# Fitting a helical minibinder to a mixed protein surface

How can a small helical protein cover exposed hydrophobic side chains while satisfying the polar groups among them? That is the problem posed by this site on a dinitrogenase iron-molybdenum cofactor biosynthesis domain-containing protein from a Thermoprotei archaeon. Its helices mix leucine, isoleucine and methionine with serine, asparagine and glutamine, and its loops carry arginines.

Target sequence: MGFRGRYGYRGGRGQGAGWGGGPPFMNVNLPSLQPPPQGGIRIAVATMDDKGLSSVIAPRFARAPFMTIIDVVQGKVISVKPISNPFSQVPRGAGSGLGQWLLSIGTSVVIGPHVGPNLGMILQQAGVRIELVPPGTPVIYALRKLGIMV

Starting 91-residue binder: DEEEEDEIYEEFLRLLQEAIKRFREEIEEGGNPHEVYRREYRELRRALRQQGLANHEDAQAFMRIFGLIFERQVERLRRRREEEEEEEEDQ

Structure prediction before any mutation:
């Protein structure tokens, strides 16, 4: 009921064997990244391999083999980090798991093929810009379409 | 068709989406963002308990998603208010 204006606790921990079966978000190891540079933006690109700017857009977003993380400051690429996507082969929850990770690393823009409903809902609600680009498009072309010097 | 879903993830996201919708509506009615966030966070946890999901490890992940989304929503509101204050000072 909505009449409580009082400050409440947001504490709470998973307690013991609260797992329902499979691992939460597939028990994947998520790389932590430094925050995006001040004044910059972080772009996550769904890519087919680990070749950075020389890679191409994958045919699947949440199950792409790689997420290539690109940091841009003043329209220039300053960092390219291809990361093997741990959600590519999880049995369930790929979109939600990838969404959580992308938000946690400070992503502002994603580039890839169409997104599924769960990933799309998370990104849209978080204000992440979604740029749809056909599979097979070189990453360099996608960045230039956004006005980014590479 | 590329994303695999199960009923638990769909239910978590439905509850999350409803909480975010109420947050936005109350902010548009002039509610205090931090007070509304605290209430909605508590209400989302309560809803998960009522459905027997509060101790599911994925429930903690969904509460984290709500927090991440909320932080971005509040930051956008804060920037907008700062821009409005700067415009008033220039008058």

Every structure and binding outcome here comes from computation, and none from measurement. Each design is built on the running best and compared with it. Substitutions are always in the binder, and the partners a binder residue touches are always in the target.

## The amino-terminal loop and flanking helices

Q: Binder Glu5 hydrogen-bonds to Asn118, while Arg72 packs against Leu103 and Ala126 and bonds to the Thr107 backbone. What does E5S/R72I do?

A: It ranks lower, with no reliable binding pose. Isoleucine cannot make arginine's side-chain hydrogen bonds, which may contribute.

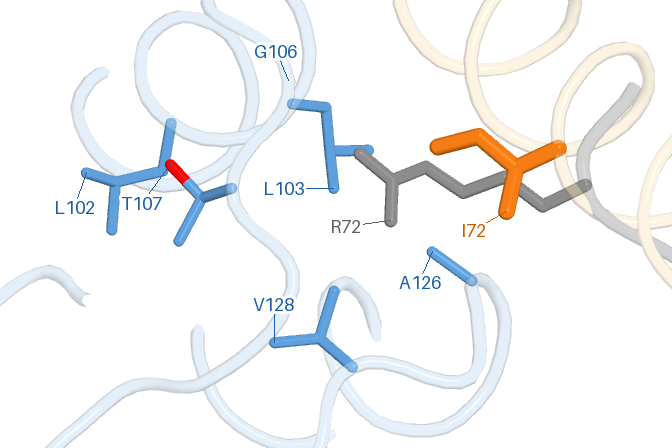
R72I near target Leu103, Thr107 and Ala126, with the old side chain gray, the new one orange and target residues blue. Only one of the repeated predictions is pictured each time, with dashes for its possible hydrogen bonds; the description keeps to bonds found in a majority of the models.

Q: What about E5K/R24L, replacing the binder's hydrogen-bond partners for Asn118 and Gln125?

A: It comes out behind in the prediction, and its placement is uncertain. Either the charge reversal or the loss of polar bonding at position 24 could be responsible.

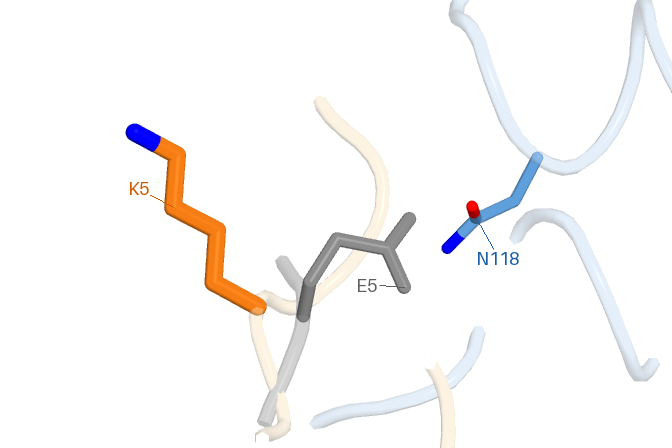
E5K beside target Asn118.

Q: Binder Glu4 has no steady partner, and Tyr9 lies against Arg92 and Gly93. How does E4P/Y9E fare?

A: It ranks much higher and becomes the running best. The binder shifts: Glu9 hydrogen-bonds to Ser96, Pro4 grazes Arg63 and Pro91, and Asp58 gains a salt bridge to Arg92. A carboxylate probably suits this polar, positive neighborhood better than a ring, though proline may also help by stiffening the loop.

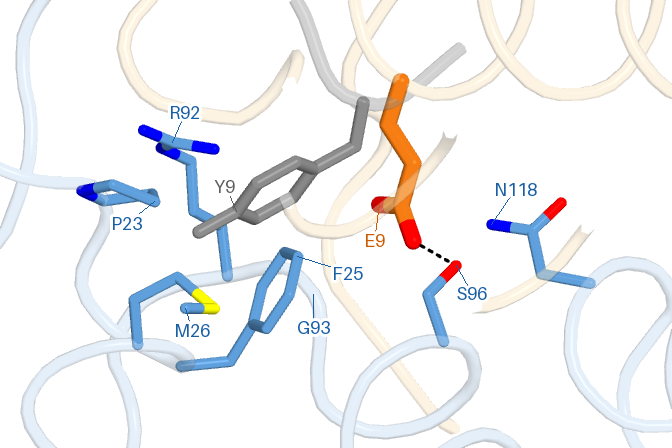
Y9E among target Arg92, Gly93, Ser96 and Asn118.

## The third helix and its approach

Q: Binder Glu3 and Arg76 bond to the backbones of Ala94 and Ala126, Arg64 rests on Gln100, and Leu68 covers Leu103 and Ser104. What follows from E3M/R64M/L68R/R76E?

A: Binding is predicted to suffer greatly, and no dependable pose emerges. Removing two backbone bonds and putting charge against a leucine are both plausible costs.

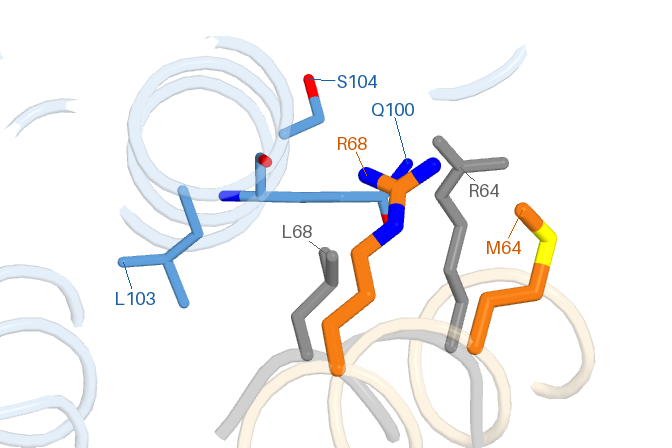
L68R and R64M facing target Gln100, Leu103 and Ser104.

Q: Binder Glu57 brushes Trp19, Gly22 and Arg92, Asp58 touches Phe25 and pairs with Arg92, and Leu68 meets Leu103 and Ser104. How does E57Q/D58A/L68I compare?

A: It falls far behind in the prediction. In a shifted pose, Ile68 keeps the same partners and Gln57 lies on Pro23 and Pro24, but Ala58 has no steady contact. Losing two acids near target Arg92 is the likely cost.

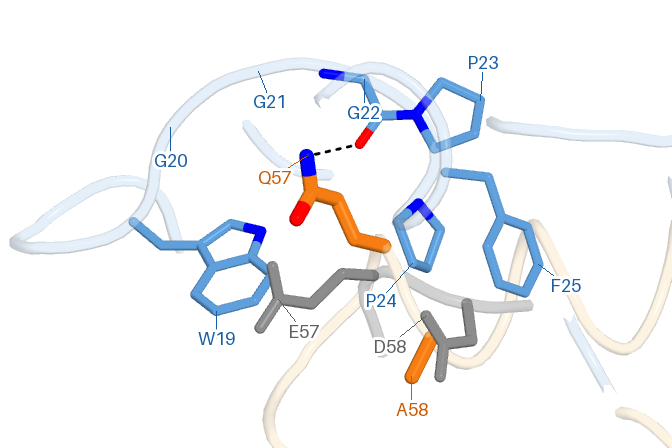
E57Q and D58A beside the target loop from Trp19 to Phe25.

Q: Binder Ile69 contacts Gln125 and Ala126, and Arg72 now bonds to the backbones of both Leu103 and Thr107. What is expected of I69V/R72E?

A: It is expected to hurt badly, and the model cannot place the binder with confidence. Valine offers less packing surface, and glutamate cannot donate hydrogen bonds to backbone carbonyls, arginine's probable partners.

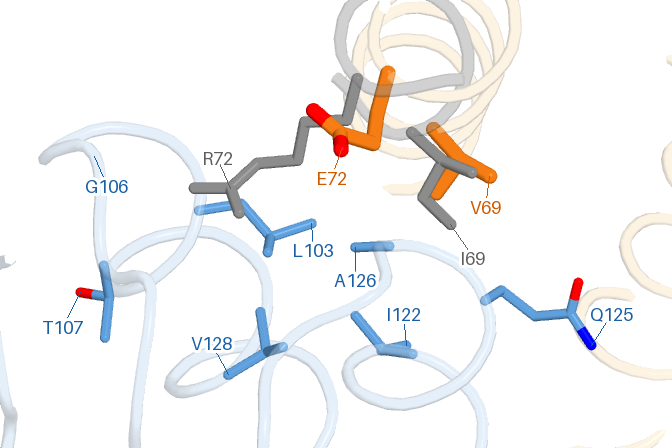
R72E and I69V near target Leu103, Thr107, Gln125 and Ala126.

Q: H56N/R72L changes a binder histidine that skims Arg92 and the same backbone-bonding arginine. Where does it land?

A: It ranks far lower. The binder moves, Asn56 has no steady partner, and Leu72 only grazes Leu103 and Ala126. Hydrophobic bulk seems a poor replacement for arginine's reach and hydrogen bonds.

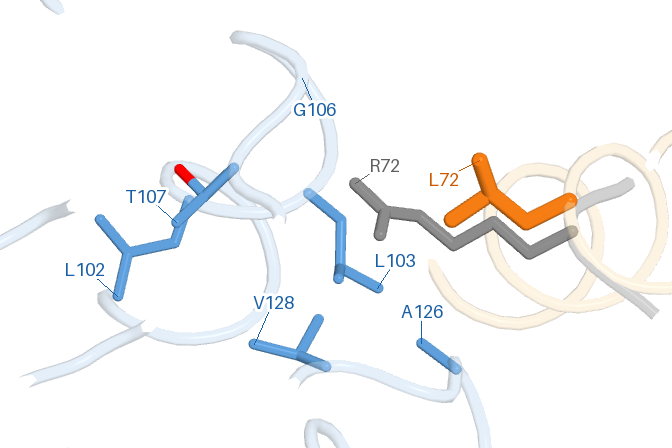
R72L near target Leu103, Thr107 and Ala126.

## The first helix and the loops around the site

Q: Binder Glu9 bonds to Ser96, and Gln17 rests on Met121. What happens with E9I/Q17M?

A: The pair is predicted to impair binding. After a shift, Ile9 meets Phe25, and Met17 touches Met121 and Gln125. The added packing apparently does not repay the lost hydrogen bond.

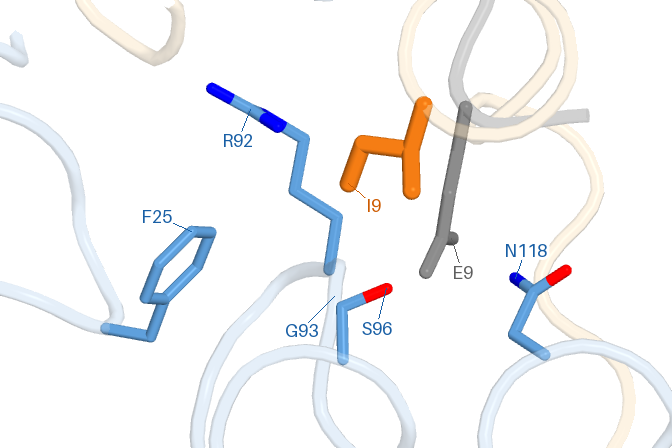
E9I near target Phe25, Ser96 and Asn118.

Q: Binder Glu2 packs on Arg60 and Phe61 and bonds to the backbone of Phe61 and Ala62. Ile20 touches Gln125, while Glu5 and Glu71 lack steady partners. How does E2D/E5S/I20L/E71V do?

A: It comes out ahead in the prediction and is carried forward. Asp2 and Ser5 lightly touch Arg60 and Asn118 respectively, Leu20 keeps Gln125, and Val71 stays uninvolved. The pose shifts, bringing binder Asp58 against Met26, but the contacts do not clearly explain the gain.

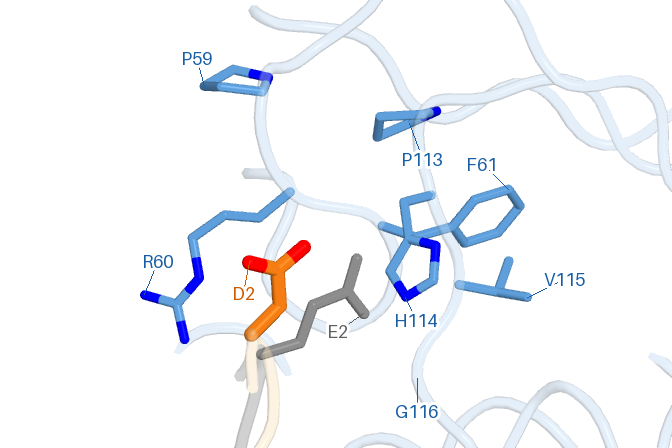
E2D near target Arg60, Phe61 and Gly116.

Q: Binder Glu57 now contacts Pro24 and Asn27, and Asp58 holds the stretch from Pro24 to Met26 as well as Arg92. Ile65 covers Gln100 and Ile122, and Arg72 bonds to the target backbone. What does E57K/D58H/I65K/R72K bring?

A: It ranks much lower, without a trustworthy pose. Losing acids near target Arg92 or burying a lysine could each explain this, so lysine at 72 cannot be judged separately.

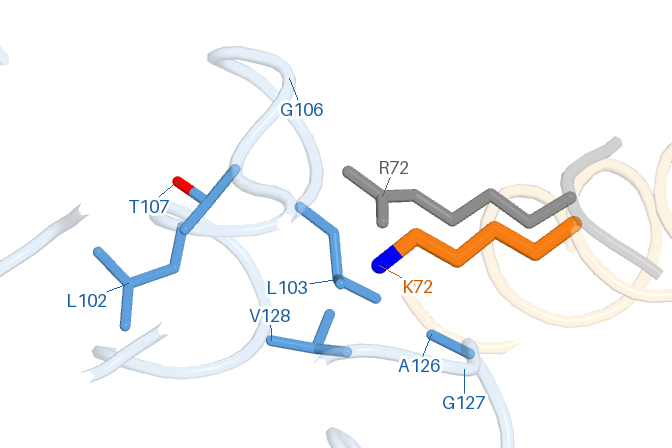
R72K near target Leu103, Thr107 and Ala126.

Q: Binder Glu9 now bonds to both Ser96 and Asn118, Phe62 touches Phe25 and Ser96, and Arg72 and Arg76 bond to the target backbone. What of E9Y/F62A/R72N/R76L?

A: The prediction puts it far behind and gives no firm placement. Four contacts are disturbed together, so blame cannot be assigned to one.

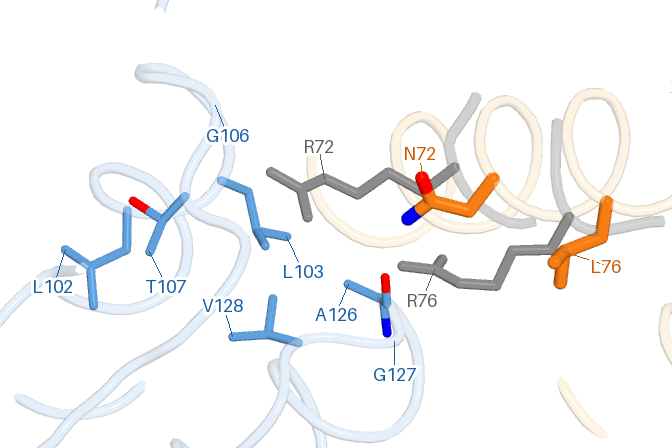
R72N and R76L near target Leu103, Thr107 and Ala126.

Q: Binder Glu3 pairs with Arg63, Glu9 bonds to Ser96 and Asn118, His56 touches Trp19, and Ala61 meets Phe25 and Met26. How does E3A/E9D/H56M/A61L rank?

A: It ranks lower. Leu61 reaches Phe25, Ser96 and Gln100, but the other three new residues make no steady contact. The shifted binder also loses the salt bridge from its Asp6 to Arg92. Aspartate at 9 may be too short, despite keeping the charge.

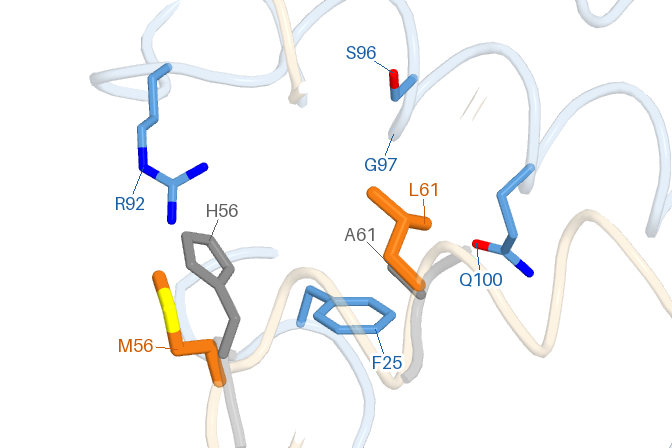
A61L and H56M near target Phe25, Arg92, Ser96 and Gln100.

Q: E9Y/R76P replaces the binder's links to Ser96, Asn118 and the Ala126 backbone. What is the result?

A: It is expected to hurt greatly, leaving the pose unresolved. Tyrosine removes the carboxylate, and proline may distort the third helix.

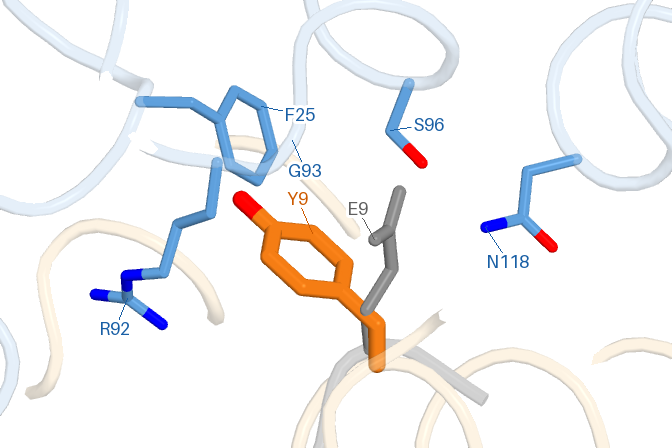
E9Y among target Arg92, Ser96 and Asn118.

Q: E9Q/H56V/D58V/R76Y alters those same links, along with the binder's His56 contact to Trp19 and Asp58 contacts around Phe25 and Arg92. How does it fare?

A: It trails far behind in the prediction, with no convincing pose. Glutamine preserves length but not charge, although the loss of the Asp58 salt bridge could matter just as much.

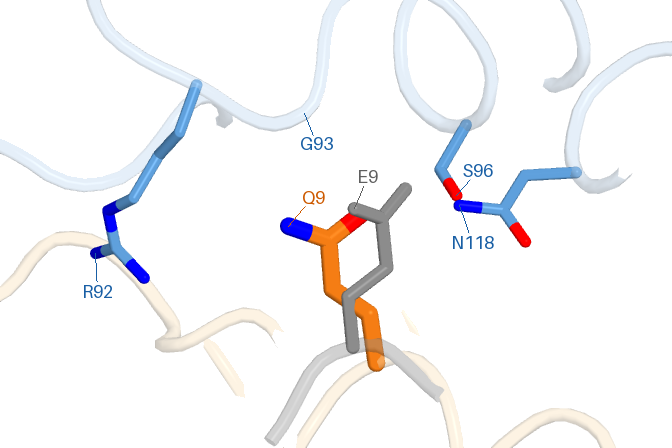
E9Q near target Arg92, Ser96 and Asn118.

## The center of the interface and its surroundings

Q: Binder Leu13 covers Asn118, Met121 and Ile122, and Ala61 meets Phe25 and Met26. Glu3 pairs with Arg63, and Arg72 bonds to the target backbone. What does E3D/L13H/A61S/R72Q do?

A: It is predicted to impair binding. Asp3 keeps the salt bridge, while His13 and Ser61 bond to Asn118 and Gln100 respectively. However, the pose shifts, His13 misses Ile122, Gln72 makes only glancing contact, and binder Glu9 loses Ser96. The new hydrogen bonds evidently fail to offset those losses.

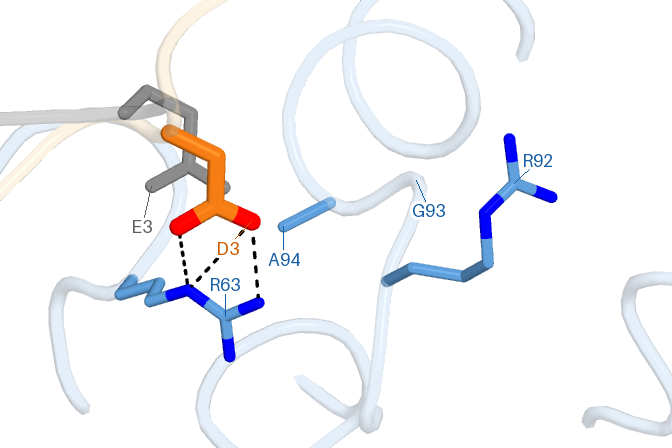
E3D near target Arg63 and Ala94.

Q: Binder Glu3 pairs with Arg63, Ser5 brushes Asn118, Glu57 contacts Pro24 and Asn27, and Ile65 covers Gln100 and Ile122. What about E3R/S5A/E57F/I65V?

A: It ranks far lower. Val65 keeps its partners, Phe57 lies on Arg92 and Ala5 grazes it, but Arg3 finds no steady contact. Binder Asp6 loses its salt bridge as the pose moves. Making the binder less negative near the target's arginines probably contributes.

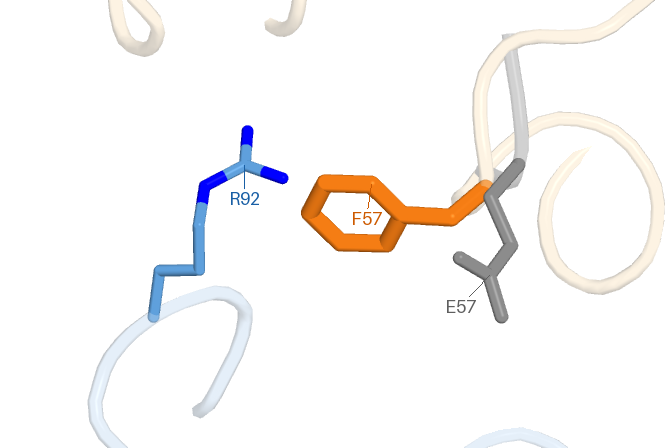
E57F beside target Arg92.

Q: Binder Gln17 rests on Met121, Ala61 meets Phe25 and Met26, and Phe70 has no steady partner. How does Q17R/A61M/F70I compare?

A: It is predicted to improve binding and becomes the running best. Met61 spans Met26, Ser96 and Gln100, Arg17 skims Met121 and Gln125, and Ile70 stays uninvolved. The shift costs binder Asp58 its Met26 contact and binder Phe62 its Phe25 contact. Flexible methionine may fill the space well, but it is not tested alone, and leucine made similar contacts in a lower-ranked design.

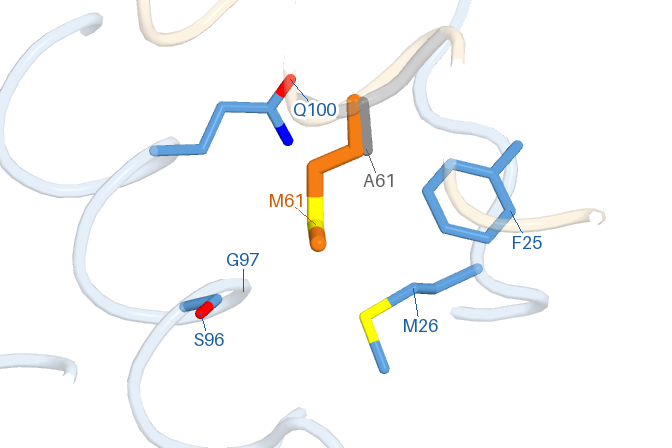
A61M among target Phe25, Met26, Ser96 and Gln100.

Q: Binder Leu16 only brushes Met121, and Tyr41, on the second helix, has no steady target contact. What follows from L16S/Y41M?

A: It comes out far behind in the prediction. Ser16 and Met41 touch the target as little as before, yet the pose shifts, binder Glu57 loses a salt bridge to Arg92, and Met61 leaves Gln100. The original residues may support the binder's own fold.

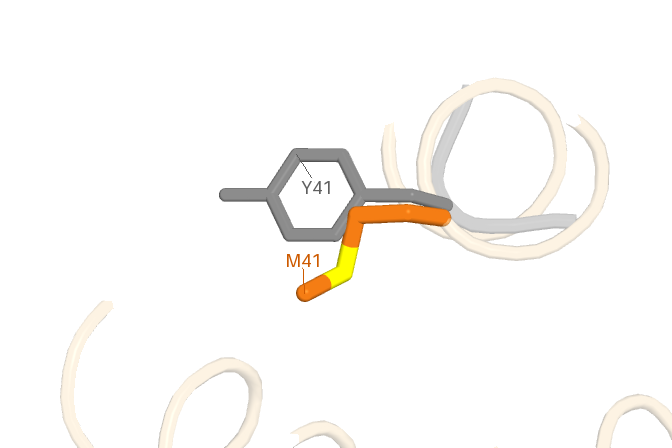
Y41M, with no target residue close enough to be drawn.

## What this target wants from a binder

The best design overall combines E4P/Y9E, E2D/E5S/I20L/E71V and Q17R/A61M/F70I. It ranks far higher than the start and has a confidently predicted interface.

Final binder: DDEPSDEIEEEFLRLLREALKRFREEIEEGGNPHEVYRREYRELRRALRQQGLANHEDAQMFMRIFGLIIVRQVERLRRRREEEEEEEEDQ

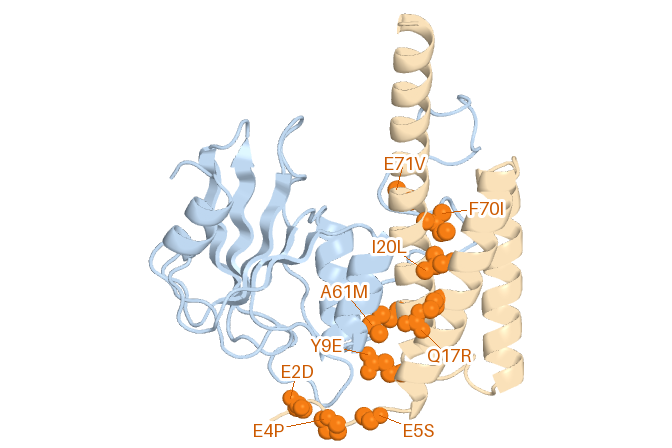
The final complex, with the target pale blue, the binder pale orange and side chains that differ from the start as orange spheres.

The predictions favor acids facing the target's arginines: binder Glu3 for Arg63, and Asp6, Glu57 and Asp58 for Arg92. At binder position 9 they favor glutamate, which reaches both Ser96 and Asn118.

In the center they favor hydrophobic side chains. Binder Leu13 and Ile65 cover Ile122, Met61 spans Met26 to Gln100, Leu68 meets Leu103, and Leu20 and Ile69 rest on Gln125. Around them, long hydrogen-bond donors suit the site: binder Arg24 and Gln73 for Gln125, Arg64 for Gln100, and Arg72 for the Leu103 and Thr107 backbone. Every design replacing Arg72 ranks lower, though each carries other substitutions too.

The predictions argue against removing those acids, putting charge on the hydrophobic patch, shortening the side chains at binder positions 9 and 72, or assuming that residues with little target contact are free to change.